Scientist: How does this antibody Fv sit on its target, a KfrA N-terminal DNA-binding domain-containing protein from Burkholderiaceae?

Target: MSAANTDTLARMRSALDQHTGGSLPAAELVKSWREAASALTLPPVFGQAMEELLRRLEMSAVFAQDSCSFSSTAVTDQLKRWLDKAATV

Starting design: VH: QVQLVQSGAEVKKPGASVKVSCKASGYTFTYYIMHWVRQAPGQGLEWMGRIIPLFGITKYAPRLQDRVTMTRDTSTSTVYMELSSLRSEDTAVYYCAREFGFSLDYWGQGTTVTVSS VL: DVVMTQSPLSLPVTLGQPASISCKSSQSLKYRDRFSSLNWFQQRPGQSPRRLIYEVSKRASGVPDRFSGSGSGTDFTLKISRVEAEDVGVYYCMQRLLTQATFGQGTRLEIK

This is the structural model for those sequences.
């Protein structure tokens, strides 16, 4: 894992932890990750997967999940897995 | 050299399911998105969905969402498309296609699925 | 959902003459002011589709320079400067803006 990625991924993980702990709104998490991702050096598929997950999180927050079967917990679990896989690159 | 090799032709009855495979070689399988596209006889191309093999993340065309499932096996570099509750209008050639740079740069040879009574 | 509309659907052309195919999207394909995910594919009779053009105007490897793509926003064009016999087939535009992809209906090019 490159030294440049290490610090950025740590900041992204910290933002995710704040979100799952209730102290950071989904919109701020999404903004934080999009800004941080520009500093990452990863295969392009990571960016495409990240954007899909972030968009799902945005949609989940807007609809408050009252008519949707999709869970924001499932999305945040996938974001954790995304970070884990990115750290191994 | 990138290759996408699909499973052989299938003949199915209405109400059955079909599972088509697409084996990738010549590149890092998990770093590229895989799409499925079908073409009914004499008709145009219809996007069915795609899978991101590294994460198993899928997105399906809304018209097929209730009937299509896409999976992968990273140990064999293979993606699968399963279509259930088959109808005669599902008769088509089914293609896998690799995505790079928001484009489909390599296509499989196609798999003919015929649904008939 | 993005709808892609091609015209004409049938295109008879005399050998050596130019051909032009239009593709219009129901919404803008711009991404952050610079990028459009518009692609063109050729399907020769009995073959799998192959990529011709990506990112609106970039030719894929091995595609002759008589093929060119242009356009922006919602309005895109594929041009063939001089049609050859091997160009017979169906041409599809495709968008890949977000998580989905959508094809146009196809334009059948034939030699008259």
């Amino acid at each position: 894992m490159s030294a440049a990625n290490t610090d950025t991924l740590a900041r992204m993980r910290s933002a995710l932890d704040q979100h799952t702990g209730g102290s950071l709104p989904a919109a701020e998490l999404v903004k934080s990750w999009r800004e941080a991702a520009s500093a990452l050096t990863l295969p392009p598929v990571f960016g495409q997967a990240m954007e899909e997950l972030l968009r799902r999180l945005e949609m989940s927050a807007v609809f408050a999940q009252d008519s949707c079967s999709f869970s924001s917990t499932a999305v945040t679990d996938q974001l954790k897995r995304w970070l884990d896989k990115a750290a191994t690159v | 050299q990138v290759q996408l090799v699909q499973s052989g032709a299938e003949v199915k009855k209405p109400g059955a399911s079909v599972k088509v495979s697409c084996k990738a070689s010549g590149y890092t399988f998990t770093y590229y998105i895989m799409h499925w596209v079908r073409q009914a006889p004499g008709q145009g191309l219809e996007w069915m969905g795609r899978i991101i093999p590294l994460f198993g993340i899928t997105k399906y065309a809304p018209r097929l969402q209730d009937r299509v499932t896409m999976t992968r096996d990273t140990s064999t570099s293979t993606v699968y498309m399963e279509l259930s509750s088959l109808r005669s209008e599902d008769t088509a050639v089914y293609y896998c296609a690799r995505e790079f740079g928001f484009s489909l740069d390599y296509w499989g040879q196609g798999t003919t699925v015929t649904v008939s009574s | 959902d993005v709808v892609m509309t091609q015209s004409p659907l049938s295109l008879p052309v005399t050998l050596g003459q130019p051909a032009s195919i239009s593709c219009k999207s129901s919404q803008s394909l711009k991404y952050r002011d610079r990028f459009s995910s518009l692609n063109w594919f050729q399907q020769r009779p009995g073959q799998s589709p192959r990529r011709l053009i990506y990112e609106v105007s970039k030719r894929a490897s091995g595609v002759p320079d008589r093929f060119s793509g242009s356009g922006s926003g919602t309005d895109f064009t594929l041009k063939i400067s001089r049609v050859e016999a091997e160009d017979v087939g169906v041409y599809y535009c495709m968008q890949r803006l977000l998580t989905q992809a959508t094809f146009g209906q196809g334009t059948r090019l034939e030699i008259k």

Colleague: The structures and binding outcomes here are all computer predictions, not measurements. Numbering runs sequentially along each chain.

Heavy-chain CDR-H2 lies against a helical surface, with its Ile52, Leu54, Phe55 and Ile57 covering target Phe46, Ala49, Glu52, Leu53, Trp82 and Lys85. Heavy-chain Arg50 forms a salt bridge with target Glu52, which light-chain Thr99 also touches. Heavy-chain Ile33, Glu99 and Phe102 gather around target Gln48. Each variant is compared with the parent, meaning the best design so far.

Scientist: What happens with heavy-chain Y31P and R50L plus light-chain L98Y?

Colleague: That variant scores far below the parent. In the parent, heavy-chain Tyr31 rests on target Pro43, heavy-chain Arg50 pairs with target Glu52, and light-chain Leu98 grazes target Arg55. The variant cannot be placed reliably. Losing the salt bridge or constraining a loop with proline could be responsible, but the effects cannot be separated.

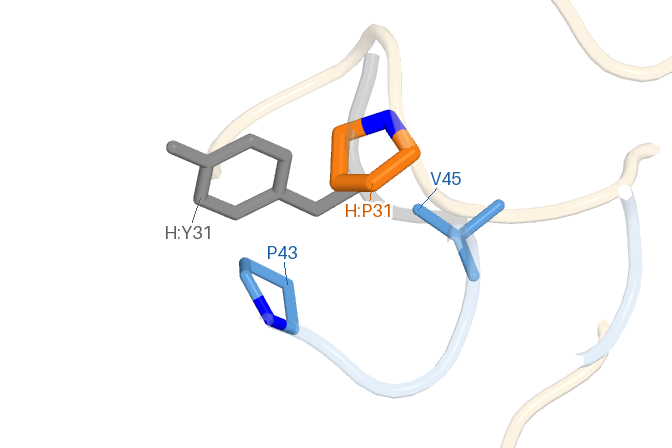
Heavy-chain Y31P overlaid on the parent's pose near target Pro43 and Val45, with the old side chain gray, the new one orange and target residues blue. Throughout, dashed lines are the polar contacts of just the one model drawn; a bond that most other predictions lack is treated as absent in the text.

Scientist: And heavy-chain I57M?

Colleague: It is predicted to bind more tightly and becomes the parent. Methionine keeps isoleucine's contacts with target Glu52 and Leu53 and also reaches Ala49. Its longer, flexible side chain probably fits this patch better, enough to outweigh a lost backbone hydrogen bond between heavy-chain Thr58 and target Arg56.

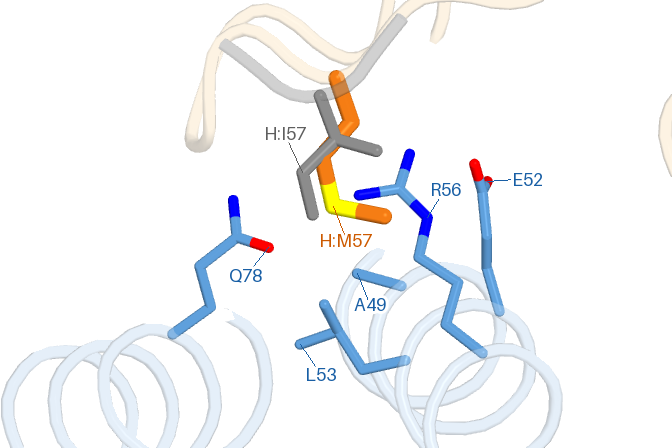
Heavy-chain I57M beside target Ala49, Glu52 and Leu53.

Scientist: What about heavy-chain T30F and T58Q with light-chain R96Q?

Colleague: Together they are predicted to be harmless but no real help, so the parent stays. All three positions only skim the target, before and after. New contacts appear elsewhere, with target Pro44, Val45 and Phe46, without a matching benefit.

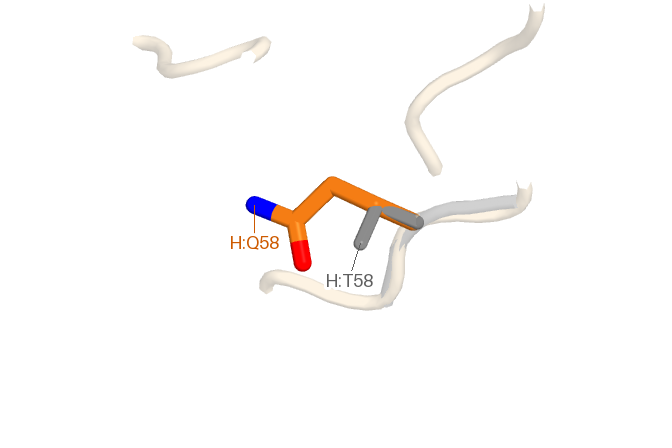
Heavy-chain T58Q, with no target residue near enough to draw.

Scientist: How do heavy-chain L54I and light-chain L97G fare?

Colleague: The pair scores above the parent, and both are kept. Heavy-chain Ile54 holds on to target Phe46 but here loses leucine's contact with Lys85. Light-chain position 97 has no lasting contact either way. However, neighbouring Leu98 now settles against target Glu51 and Glu52, and heavy-chain Ile33 meets target Val45. Glycine may let the light-chain loop adjust, though neither replacement is tested alone.

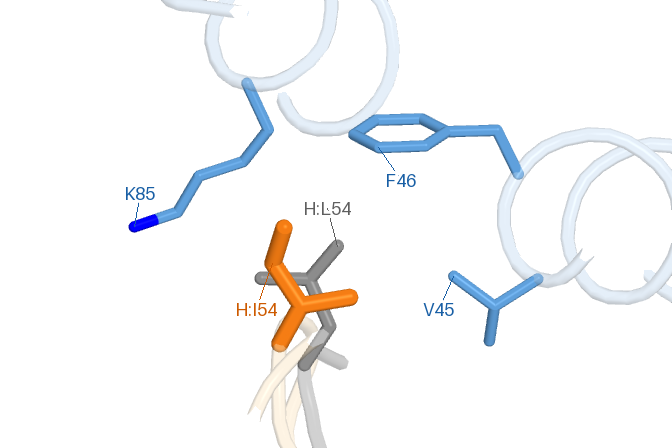
Heavy-chain L54I with target Val45, Phe46 and Lys85.

Scientist: What do heavy-chain F55P and light-chain F35M do?

Colleague: They make binding far less likely, by the model. The parent's heavy-chain Phe55 nestles among target Phe46, Ala49, Trp82 and Lys85, while light-chain Phe35 lies on target Gln48 and Glu51. No dependable arrangement emerges for the variant, plausibly because two well-packed aromatic rings go at once.

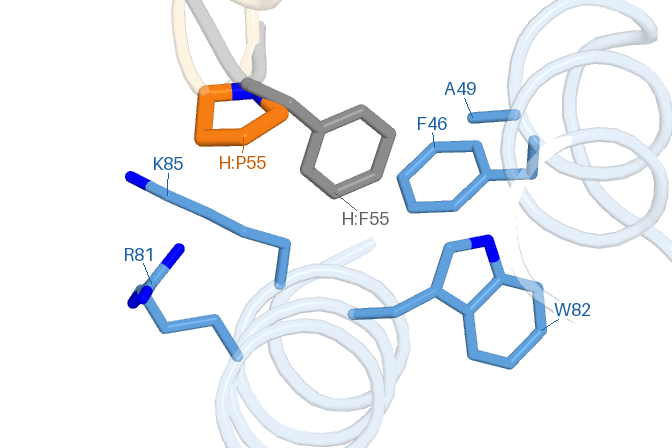
Heavy-chain F55P overlaid on the parent's pose near target Phe46, Ala49, Trp82 and Lys85.

Scientist: And heavy-chain E99D alone?

Colleague: It scores level with the parent and is not adopted. Glutamate hydrogen-bonds to target Gln48, whereas the shorter aspartate hardly reaches it. Heavy-chain Phe100 gains contact with target Pro44, so either that compensates or the bond contributes little.

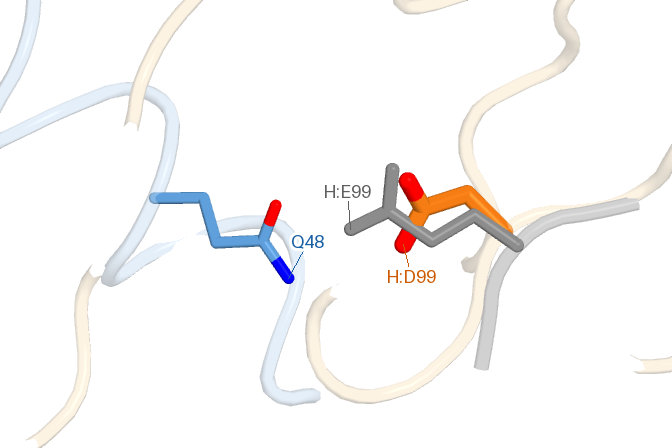
Heavy-chain E99D beside target Gln48.

Scientist: Suppose heavy-chain E99D comes with G101K and F102L in the same loop?

Colleague: That combination is predicted to be helpful, and all three carry forward. Heavy-chain Lys101 leans on target Pro44, where glycine offers no side chain, and heavy-chain Phe100 joins it. Heavy-chain Asp99 and Leu102 loosen their hold on target Gln48, but light-chain Arg96 now hydrogen-bonds to it and light-chain Leu98 lies against it. Since E99D alone is neutral, the gain probably needs at least one of the other replacements.

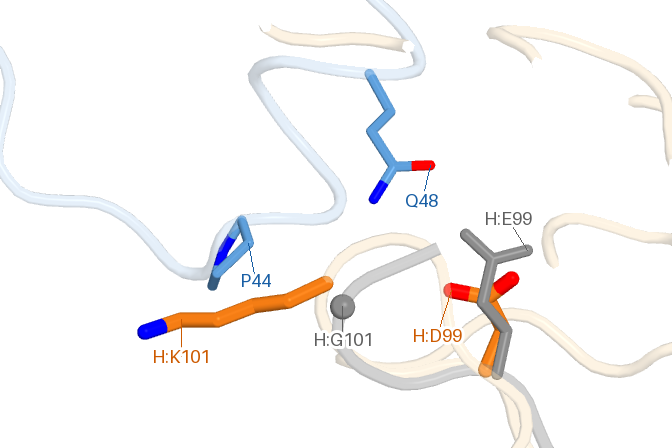
Heavy-chain E99D and G101K with target Pro44 and Gln48.

Scientist: What does heavy-chain F55R do?

Colleague: The variant is predicted to bind far more weakly. Phenylalanine's contacts with target Phe46, Ala49, Trp82 and Lys85 give way to an uncertain placement. This single replacement suggests that the largely hydrophobic patch suits an aromatic ring much better than a positive charge, especially beside a lysine.

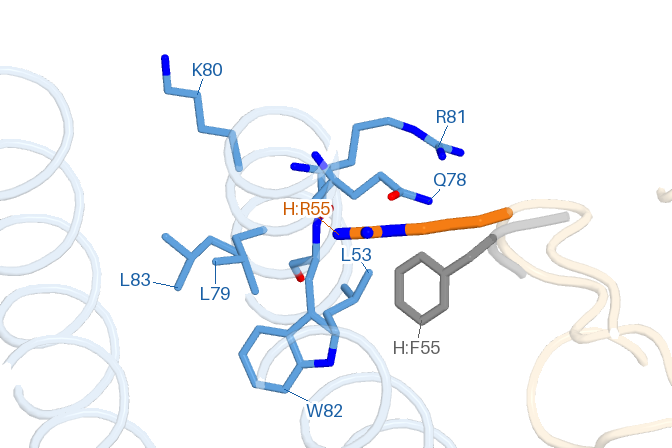
Heavy-chain F55R overlaid on the parent's pose near target Leu53, Arg81 and Trp82.

Scientist: How about light-chain D33S and F35Y?

Colleague: Predicted binding hardly changes, and the parent stands. Serine gives up the salt bridge from light-chain Asp33 to target Arg55. Tyrosine keeps phenylalanine's contact with target Glu51, though not Gln48. The bridge seems dispensable, perhaps because water competes well for surface charges.

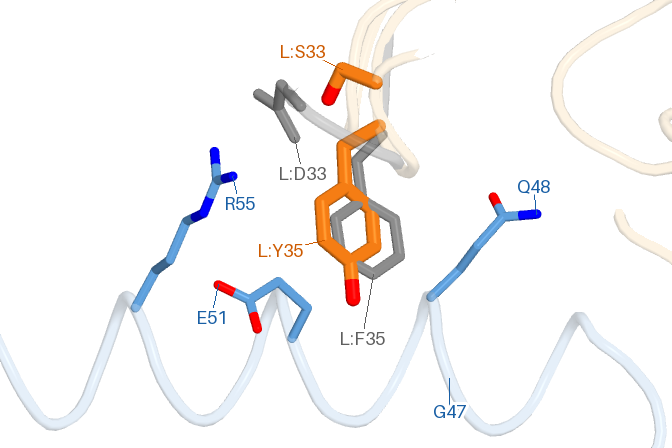
Light-chain F35Y and D33S with target Gln48, Glu51 and Arg55.

Scientist: And heavy-chain Y31L with I52D?

Colleague: These are predicted to be very harmful. The parent's tyrosine touches target Pro43 and its isoleucine covers target Ala49, but the variant's contacts cannot be trusted. Burying aspartate's charge against alanine is a likely cost, although losing the tyrosine may contribute.

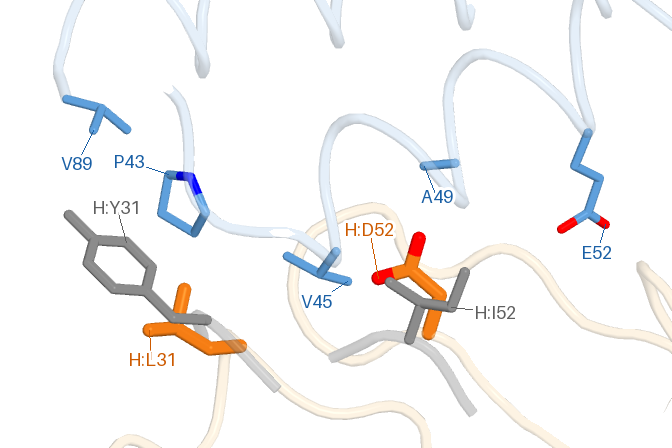
Heavy-chain Y31L and I52D with target Pro43, Val45, Ala49 and Glu52.

Scientist: What comes of heavy-chain P53I and F100E?

Colleague: The variant scores about the same as the parent and is set aside. Position 53 makes no sustained contact with either side chain. Glutamate loses phenylalanine's contact with target Pro44, heavy-chain Lys101 also leaves that proline, and light-chain Leu98 leaves target Gln48. The contacts don't explain why this costs so little.

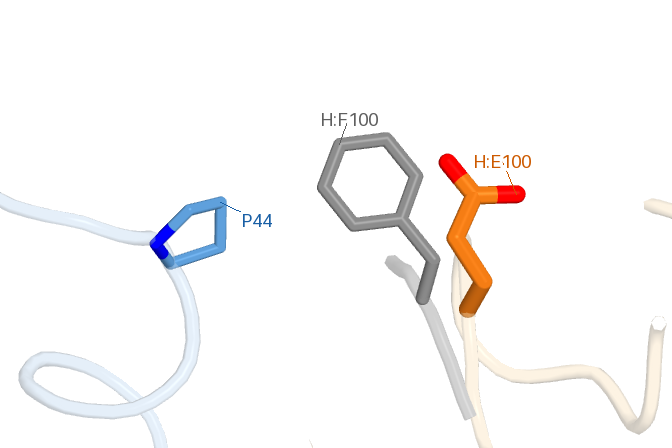
Heavy-chain F100E beside target Pro44.

Scientist: What about light-chain F35R and L98D?

Colleague: By the model, this variant is less likely to bind. Arginine loses phenylalanine's packing against target Gln48 and Glu51. Leucine spans target Gln48, Glu51, Glu52 and Arg55, whereas aspartate keeps only Arg55, forming a salt bridge. Light-chain Arg96 also loses its hydrogen bond. A new charge pair apparently cannot repay those losses, and the target's nearby glutamates may repel aspartate.

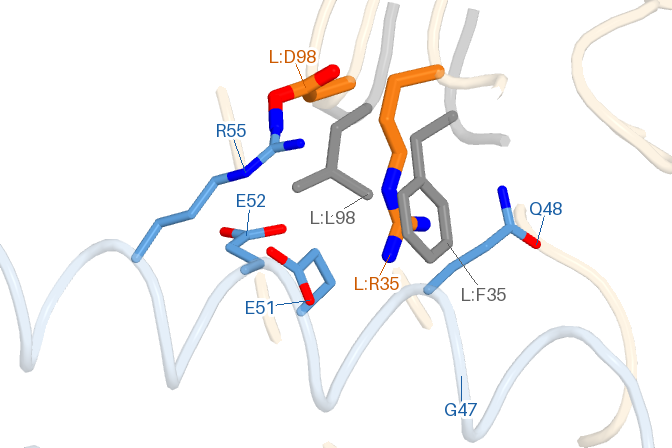
Light-chain L98D and F35R with target Gln48, Glu51, Glu52 and Arg55.

Scientist: And heavy-chain Y31I with F55P?

Colleague: It scores far below the parent. The antibody sits differently: heavy-chain position 31 leaves target Pro43 for Ala15 and Leu24, with a backbone hydrogen bond to target Arg11. Heavy-chain Pro55 has no consistent contact. Losing phenylalanine's hold around target Phe46 and Trp82 is the likeliest cause, given the other variants at that position.

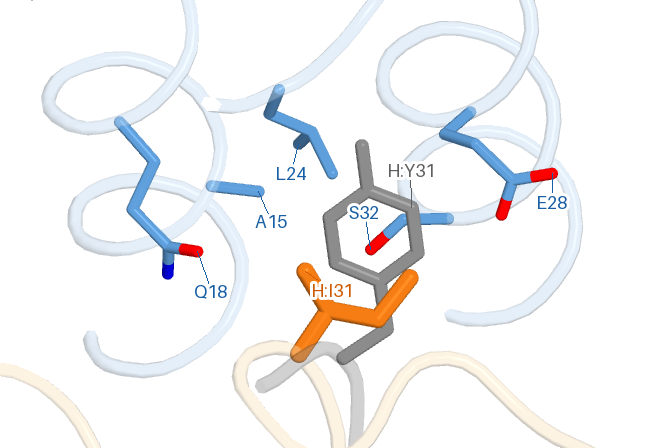
Heavy-chain Y31I, with the parent overlaid on the variant's pose, near target Ala15, Gln18 and Leu24.

Scientist: How does heavy-chain I33V compare?

Colleague: It is predicted to be harmless, with no gain to carry forward. Isoleucine presses against target Val45, while valine, one carbon smaller, just brushes Val45 and Gln48. Close packing here appears to be optional.

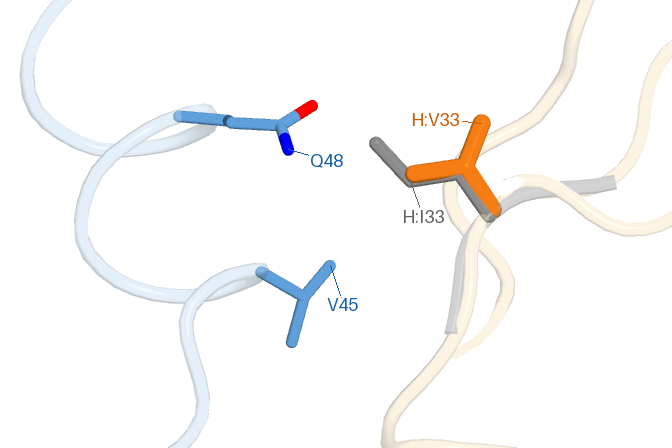
Heavy-chain I33V with target Val45 and Gln48.

Scientist: What happens with heavy-chain F100E and L102F plus light-chain L98V?

Colleague: That set is predicted to bind more weakly. Heavy-chain Phe102 and Asp99 engage target Gln48, but light-chain Phe35, Arg96 and the shorter Val98 lose their contacts with it. Heavy-chain Glu100 leaves target Pro44, and heavy-chain Met57 leaves target Ala49. Light-chain Tyr31 gains a hydrogen bond to target Glu51, while light-chain Arg32 approaches the like-charged target Arg34. F100E is tolerated alongside P53I, so the rearrangement around target Gln48 may matter more, though no replacement is isolated.

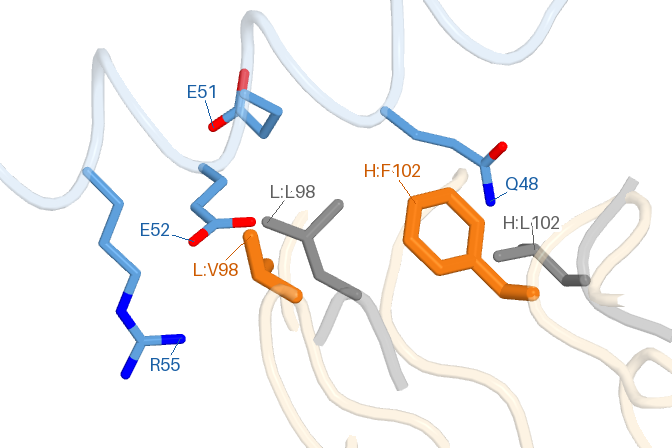
Light-chain L98V and heavy-chain L102F with target Gln48, Glu51, Glu52 and Arg55.

Scientist: Which design comes out best overall?

Colleague: The one carrying heavy-chain L54I, I57M, E99D, G101K and F102L with light-chain L97G. It scores far above the start, and its interface is predicted with confidence.

Final design: VH: QVQLVQSGAEVKKPGASVKVSCKASGYTFTYYIMHWVRQAPGQGLEWMGRIIPIFGMTKYAPRLQDRVTMTRDTSTSTVYMELSSLRSEDTAVYYCARDFKLSLDYWGQGTTVTVSS VL: DVVMTQSPLSLPVTLGQPASISCKSSQSLKYRDRFSSLNWFQQRPGQSPRRLIYEVSKRASGVPDRFSGSGSGTDFTLKISRVEAEDVGVYYCMQRGLTQATFGQGTRLEIK

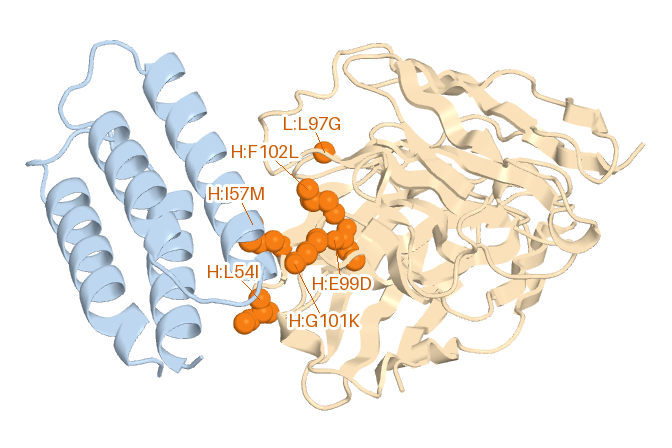
The whole final complex, target pale blue and binder pale orange, with side chains that differ from the start as orange spheres.

Scientist: So what does this target want from a binder?

Colleague: The predictions favor hydrophobic cover over target Phe46, Ala49, Leu53 and Trp82. On the heavy chain, that means aromatic Phe55 and flexible Met57, which have the clearest evidence, supported by aliphatic Ile52 and Ile54. Heavy-chain Arg50 supplies a positive partner for target Glu52, and heavy-chain Tyr31 covers target Pro43, though neither is varied alone.

Along target Gln48, Glu51, Glu52 and Arg55, they favor light-chain packing from Leu98 and an aromatic ring at position 35, with light-chain Arg96 donating a hydrogen bond. The target Pro44 contacts and the Arg55 salt bridge look more negotiable.

They argue against charge at heavy-chain positions 52 and 55, proline at 55, and trading broad light-chain packing for charged side chains. Apart from F55R, those warnings rest on combined replacements.